# Minibinder contacts with a Clostridium recombinase catalytic domain

The target, a resolvase/invertase-type recombinase catalytic domain-containing protein from Clostridium, presents acidic side chains beside aromatic rings and aliphatic patches. A binder has to cover this nonpolar surface while accommodating charged groups that are costly to remove from water.

Target sequence: MRFFETLQDKKVALYVRKEKGEEITTSGYGRLQWIEDDIKEHVAEIDIFIDEHEDVSNLYKVIKMANECRIEAIVLWTIDDIDLSLIKELIEVCSVREVELISFWEHIIPVKELINNFN

Starting minibinder, 63 residues: NSEEKKKILEILEKQMEDKKDQLLEVLKKFVNGEIGDDEYVKSRKKIKGALEKLRWMYREVAQ

Computed backbone of the complex, before any changes:
């Protein structure tokens, strides 16, 4: 709820991967329902990127857009949707390019505070 | 009663915030190379499981 206010007037990319079988609950609430119910209702201009299982094609696109300063914020369901091999690169790019990183599970991810050696 | 419900919800909110802080601390350790892939995944799965329970309890009390 509160992080939607930080997204006003920003160029935003949303990234998720498809839910795995064990992540689907009996309620059916997850990444896709969250996008339909909460994101689209509160964020007017957001580009949505979804990867299939084991695919990182759209993740690379989002990281590239951040590194090129084409977006000002990245919205995730959880940082755990990011392939382990790319988490550090994502955090570093967001820190260097001042791209906000925000997720449903972690809220605001303090990218500058997470990297001790960047400065 | 309404006052007891408010107190319980506040306790749950603080516990959920603590779990979110734990998620970020594990992420920090991973990004800085202090823990490896397996420990990262196991720790976050455990913390997220606890957070899911807290969120369920929050919804039950809020009804």
């Amino acid at each position: 709820m509160r992080f939607f206010e930080t997204l006003q007037d920003k160029k935003v990319a949303l990234y998720v991967r498809k839910e795995k079988g064990e992540e689907i609950t009996t309620s059916g609430y997850g990444r896709l329902q969250w996008i339909e119910d909460d994101i689209k209702e509160h964020v007017a201009e957001i580009d949505i990127f979804i990867d299939e299982h084991e695919d990182v094609s759209n993740l690379y696109k989002v990281i590239k857009m951040a590194n090129e300063c084409r977006i000002e914020a990245i919205v995730l369901w959880t940082i755990d949707d990011i392939d382990l091999s790319l988490i550090k690169e994502l955090i570093e790019v967001c820190s260097v390019r001042e791209v906000e990183l925000i997720s449903f599970w972690e809220h605001i991810i303090p990218v500058k505070e997470l990297i001790n050696n960047f400065n | 009663n309404s006052e007891e419900k408010k107190k319980i919800l506040e306790i749950l909110e603080k516990q959920m915030e603590d779990k979110k802080d734990q998620l970020l601390e594990v992420l920090k350790k991973f990004v800085n190379g202090e823990i490896g892939d397996d420990e990262y995944v196991k720790s976050r799965k455990k913390i997220k499981g606890a957070l899911e329970k807290l969120r369920w309890m929050y919804r039950e009390v809020a009804q």

All structures and effects here come from computational prediction and have no experimental confirmation. Each candidate carries substitutions in the binder and is compared with the working design, the best so far. Substitutions are carried forward only when the candidate improves on it.

## Around the acidic pair

The sequence containing Lys48Glu is predicted to bind the target far more loosely. On binder helix 2, Lys48 forms a salt bridge with target Asp80, hydrogen-bonds to Thr78 and rests against Trp105. Glutamate keeps the hydrogen bond but brings negative charge close to target Asp80 and Glu106, so repulsion is the likely cause.

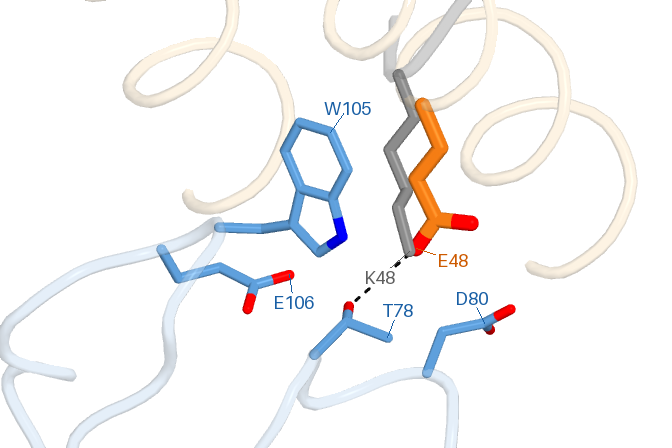
Lys48Glu near target Thr78, Asp80, Trp105 and Glu106, with the old side chain gray, the new one orange and target residues blue. Each close-up shows one of several predicted models, with close polar atoms joined by dashes; only those that persist from model to model count as bonds in the text.

For the Lys20Leu + Lys28Asn + Arg44Phe + Arg55His variant, predicted binding strength shrinks sharply. Four basic side chains disappear, including binder Lys20, which hydrogen-bonds to target His107, and binder Arg44, which pairs with target Asp80 and Glu106. The candidate cannot be placed reliably on the target, so its contacts offer no explanation.

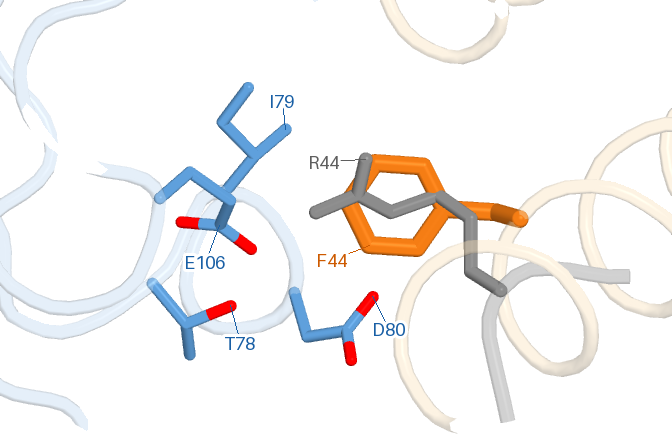
Arg44Phe with target Thr78, Ile79, Asp80 and Glu106.

## Along helix 2

With Arg55Met introduced, the binder's computed affinity holds about steady. Binder Arg55 only grazes target Phe104 and Trp105. Methionine settles against Trp105, but this flexible contact apparently adds little.

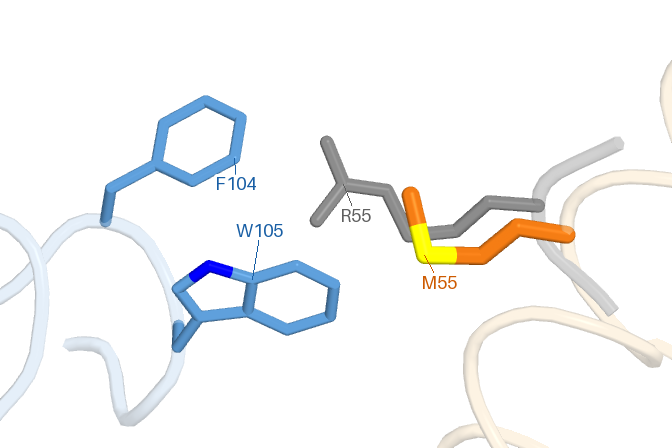
Arg55Met beside target Phe104 and Trp105.

The sequence containing Tyr40Leu is expected to bind more loosely. Binder Tyr40 hydrogen-bonds to target Asp80 and lies against Leu84 and Ile87, whereas leucine scarcely reaches Leu84. Binder Phe30 also loses its hold on both aliphatic residues, suggesting that the tyrosine ring supports a shared hydrophobic cluster.

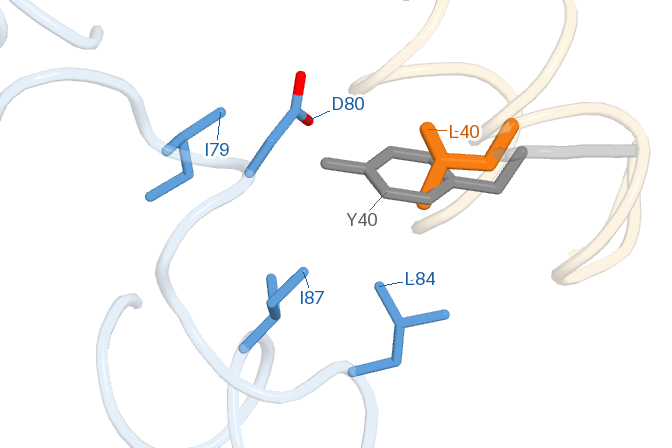
Tyr40Leu with target Asp80, Leu84 and Ile87.

For the Glu52His variant, modelled binding strength persists at about the same level. Binder Glu52 leans on target Trp105, while histidine only brushes it and Ser27. That packing seems to contribute little.

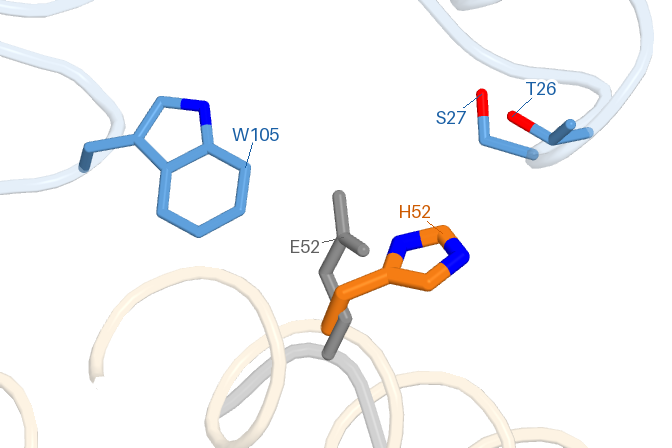
Glu52His near target Ser27 and Trp105.

## Helix 1 and the middle of the interface

With Lys20Trp + Lys28Glu introduced on helix 1, predicted affinity falls. Binder Trp20 lies against target Glu106 and His107 but lacks the lysine's hydrogen bond to His107. Binder Glu28 keeps the contact with target Leu114, although binder Asn32 loses its bond to that residue's backbone. Lost hydrogen bonds or reduced positive charge could be responsible.

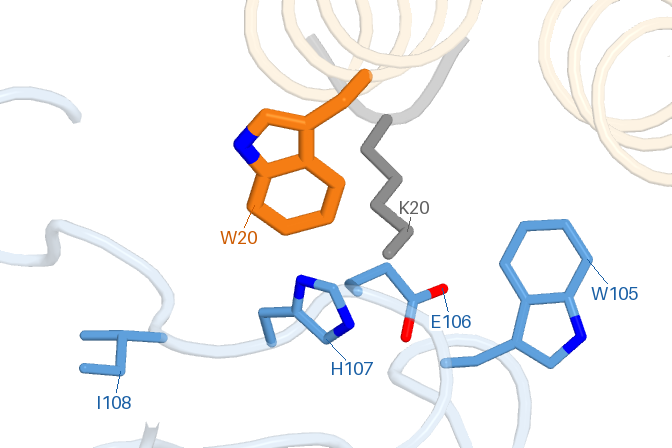
Lys20Trp beside target Glu106 and His107.

The sequence containing Leu23Tyr + Arg44Val binds more loosely in the prediction. Binder Leu23 hardly meets the target, while tyrosine reaches target Ile79, Asp80 and Glu106 and bonds to the Asp80 backbone. The short valine, however, gives up both of the arginine's salt bridges, and binder Lys20 and Tyr40 lose their hydrogen bonds. These losses appear to outweigh the gains.

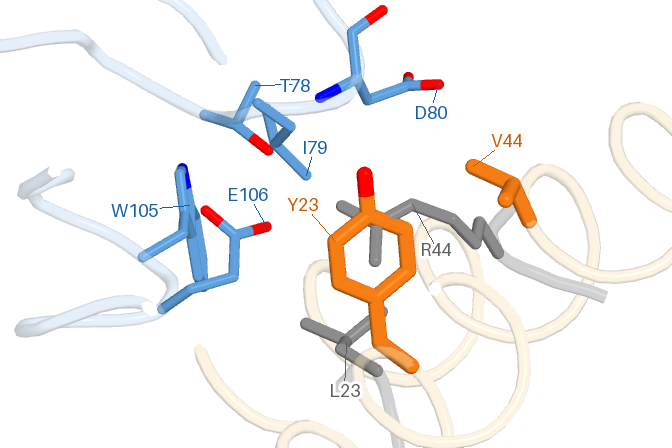
Leu23Tyr + Arg44Val around target Ile79, Asp80 and Glu106.

For the Leu24Ile + Arg44Gln variant, computed binding strength shrinks. Binder Ile24 covers target Glu106 and Pro110 as leucine does, and binder Gln44 still touches target Asp80. Surrendering the salt bridges with no extra packing in return is a plausible cause, though neither substitution is tested alone.

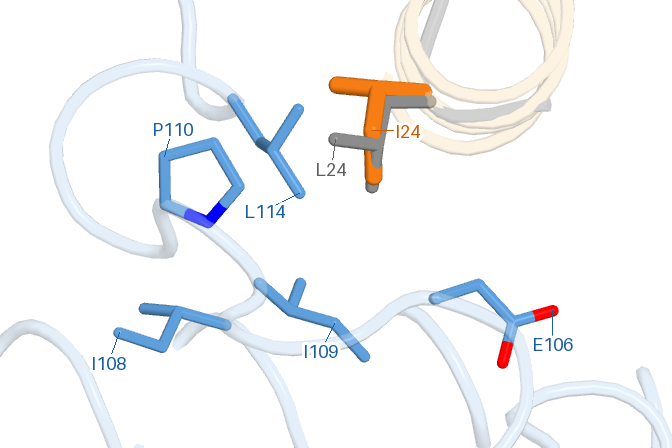
Leu24Ile with target Glu106, Ile109 and Pro110.

With Asn32Lys + Arg44Tyr + Leu51Phe + Glu52Asp introduced, expected affinity falls steeply. Binder position 32 trades its bond to the target Leu114 backbone for contact with Phe118. Binder Tyr44 replaces the salt bridges with packing against target Ile79 and Asp80 and hydrogen bonds to Asp80, while binder Tyr40 loses its own bond there. Binder Phe51 meets target Trp105 and Glu106, and binder Asp52 bonds to that tryptophan. These reasonable-looking contacts do not explain so large a drop.

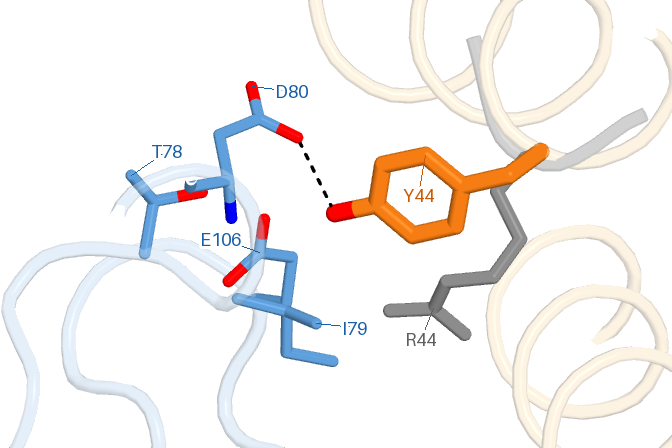
Arg44Tyr near target Ile79, Asp80 and Glu106, with the old binder laid onto the new pose.

## The aliphatic patch under helix 1

The sequence containing Lys20Asp + Leu27Tyr is predicted to bind far more loosely. In the working design, binder Leu27 nestles against target Ile79 and Leu114, and binder Lys20 bonds to target His107. Neither replacement keeps a stable contact, and the binder sits differently. Tyrosine may be too bulky for the patch, or aspartate unwelcome near target Glu106.

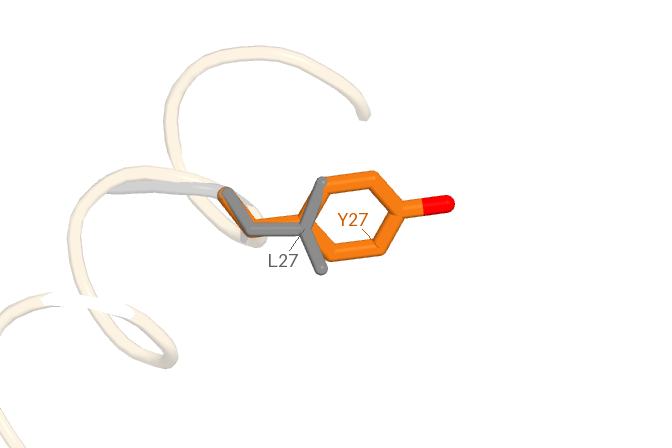
Leu27Tyr, with the old binder laid onto the new pose and no target residue near enough to draw.

For the Leu27Ile + Lys28Ile variant, modelled binding strength shrinks. Binder Ile27 only skims target Ile79, Ile91 and Ile108, while binder position 28 extends its contact from target Leu114 to Glu113 and Asn117. Binder Asn32 and Tyr40 lose hydrogen bonds, though Arg55 gains one. The β-branched side chain may fit position 27 less well than leucine.

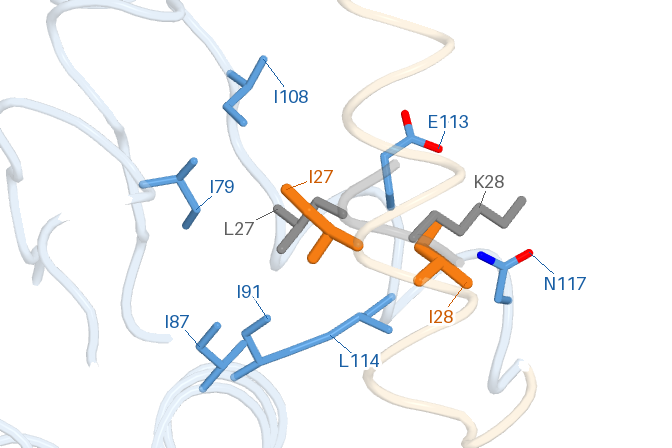
Leu27Ile + Lys28Ile among target Ile79, Ile91, Glu113, Leu114 and Asn117.

## The aromatic loop and its neighbours

With Arg55Phe introduced, predicted affinity rises, and this candidate becomes the working design. Where arginine makes only glancing contact, binder Phe55 packs against both target Phe104 and Trp105. A broad, rigid ring probably suits this aromatic pair better than methionine, which engages only Trp105.

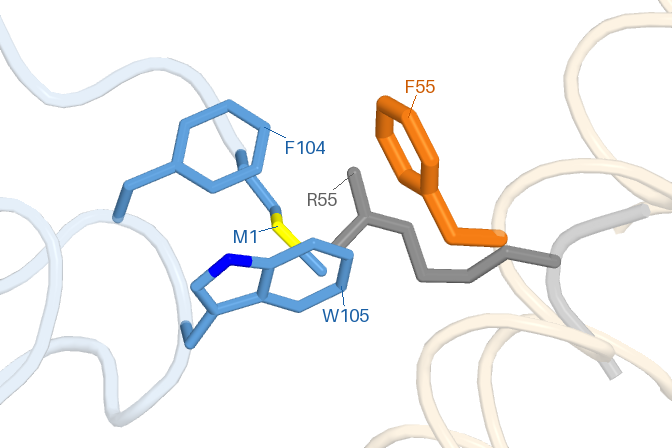
Arg55Phe beside target Phe104 and Trp105.

The sequence containing Lys20Arg + Arg44Trp is computed to bind more tightly, and both substitutions are kept. Binder Lys20 has little contact once Phe55 is present, whereas arginine bonds to target His107 and the Trp105 backbone and lies along Glu106. Binder Trp44 forfeits the salt bridges but covers target Ile79, Asp80 and Glu106 and hydrogen-bonds to Asp80. Its indole offers both a wide surface and a donor, which may suit this mixed patch, but the credit cannot be divided between the substitutions.

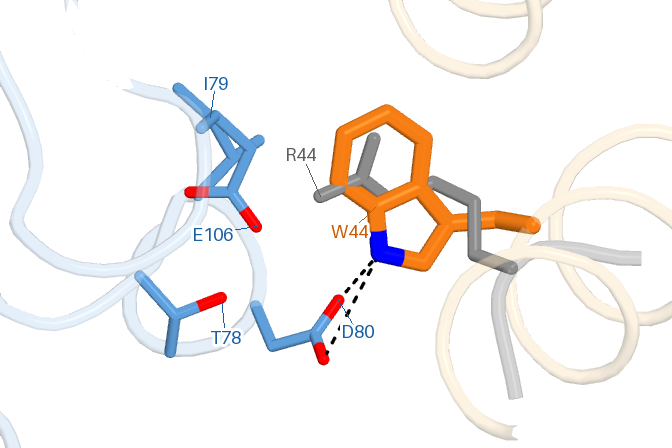
Arg44Trp with target Ile79, Asp80 and Glu106.

For the Glu17Asp + Leu24His + Lys28Gly + Gly36Ser variant, predicted binding strength grows, and all four join the working design. Binder Leu24 rests on target Ile109 and Pro110; histidine keeps Pro110 and adds a hydrogen bond to the Glu106 backbone. Binder Gly28 largely releases target Leu114, while binder position 17 stays marginal and loop position 36 has no lasting contact. Elsewhere, binder Arg59 gains a bond to the backbone of the target's own Gly28. The new backbone bonds may explain the gain, though no substitution is isolated.

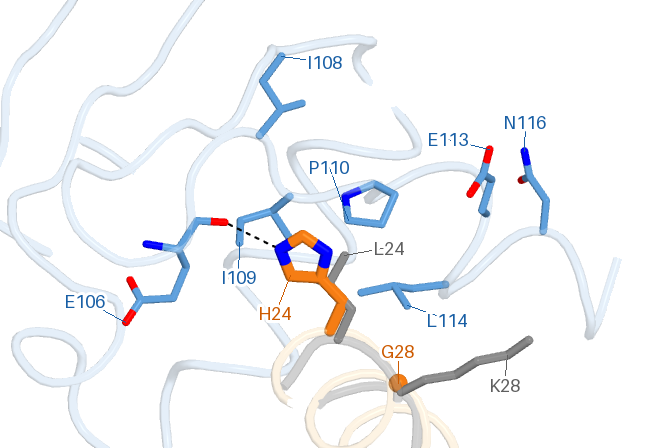
Leu24His + Lys28Gly near target Glu106, Pro110 and Leu114.

With Arg20Glu introduced, modelled affinity falls. Binder Glu20 still touches target Glu106 and bonds to His107, but it cannot donate the arginine's hydrogen bond to the Trp105 backbone. Binder Arg59 also loses its backbone bond. A positive donor seems better matched to this loop, and Arg20 stays.

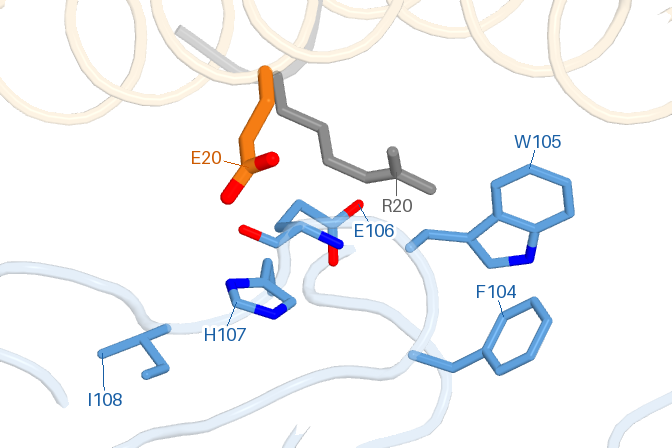
Arg20Glu beside target Trp105, Glu106 and His107.

## The hydrophobic flanks

The sequence containing Phe30Arg + Val31Ile + Glu52His + Phe55Leu is expected to bind more loosely and is set aside. Binder Phe30 covers target Leu84 and Ile87; arginine keeps Leu84 and bonds to its backbone but loses Ile87. Binder Ile31, His52 and Leu55 retain their predecessors' partners, while binder Trp56 leaves target Ser27 and binder Arg59 loses its backbone bond. Removing either aromatic ring could contribute.

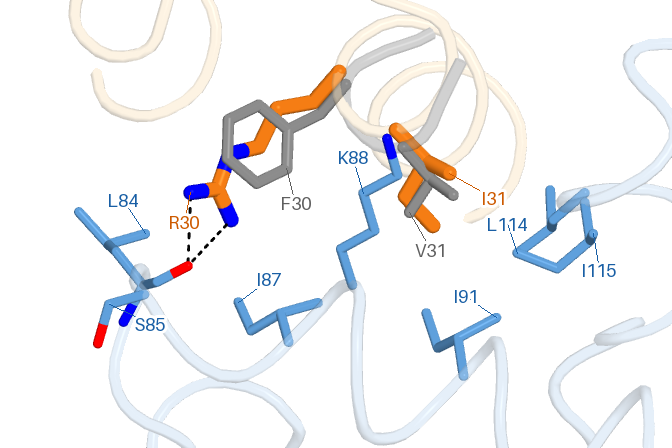
Phe30Arg + Val31Ile with target Leu84, Ile87, Lys88 and Ile91.

## The whole interface

The best design carries Glu17Asp + Lys20Arg + Leu24His + Lys28Gly + Gly36Ser + Arg44Trp + Arg55Phe. It is predicted to bind far more tightly than the starting design, with a confidently modelled interface.

Final sequence: NSEEKKKILEILEKQMDDKRDQLHEVLGKFVNGEISDDEYVKSWKKIKGALEKLFWMYREVAQ

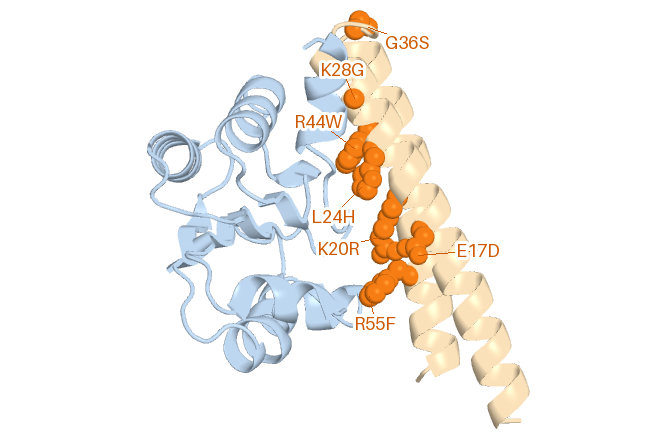
The final complex, with the target pale blue, the binder pale orange and side chains that differ from the start as orange spheres.

On binder helix 2, the predictions favor a positive Lys48 at target Asp80 and Glu106, an aromatic Phe55 against target Phe104 and Trp105, and a Tyr40 ring that shares target Leu84 and Ile87 with Phe30 from binder helix 1. They also favor binder Trp44, a broad ring with a donor, in combination with Arg20.

On binder helix 1, they favor side chains that hydrogen-bond to the target loop's backbone, Arg20 and probably His24, with Leu27 retained against target Leu114. They argue against acids at binder positions 20 and 48 and against leucine at 40. Less certainly, because these changes come in combinations, they disfavor reshaping binder Leu27, placing a charge at position 30 or shortening the side chain at 44.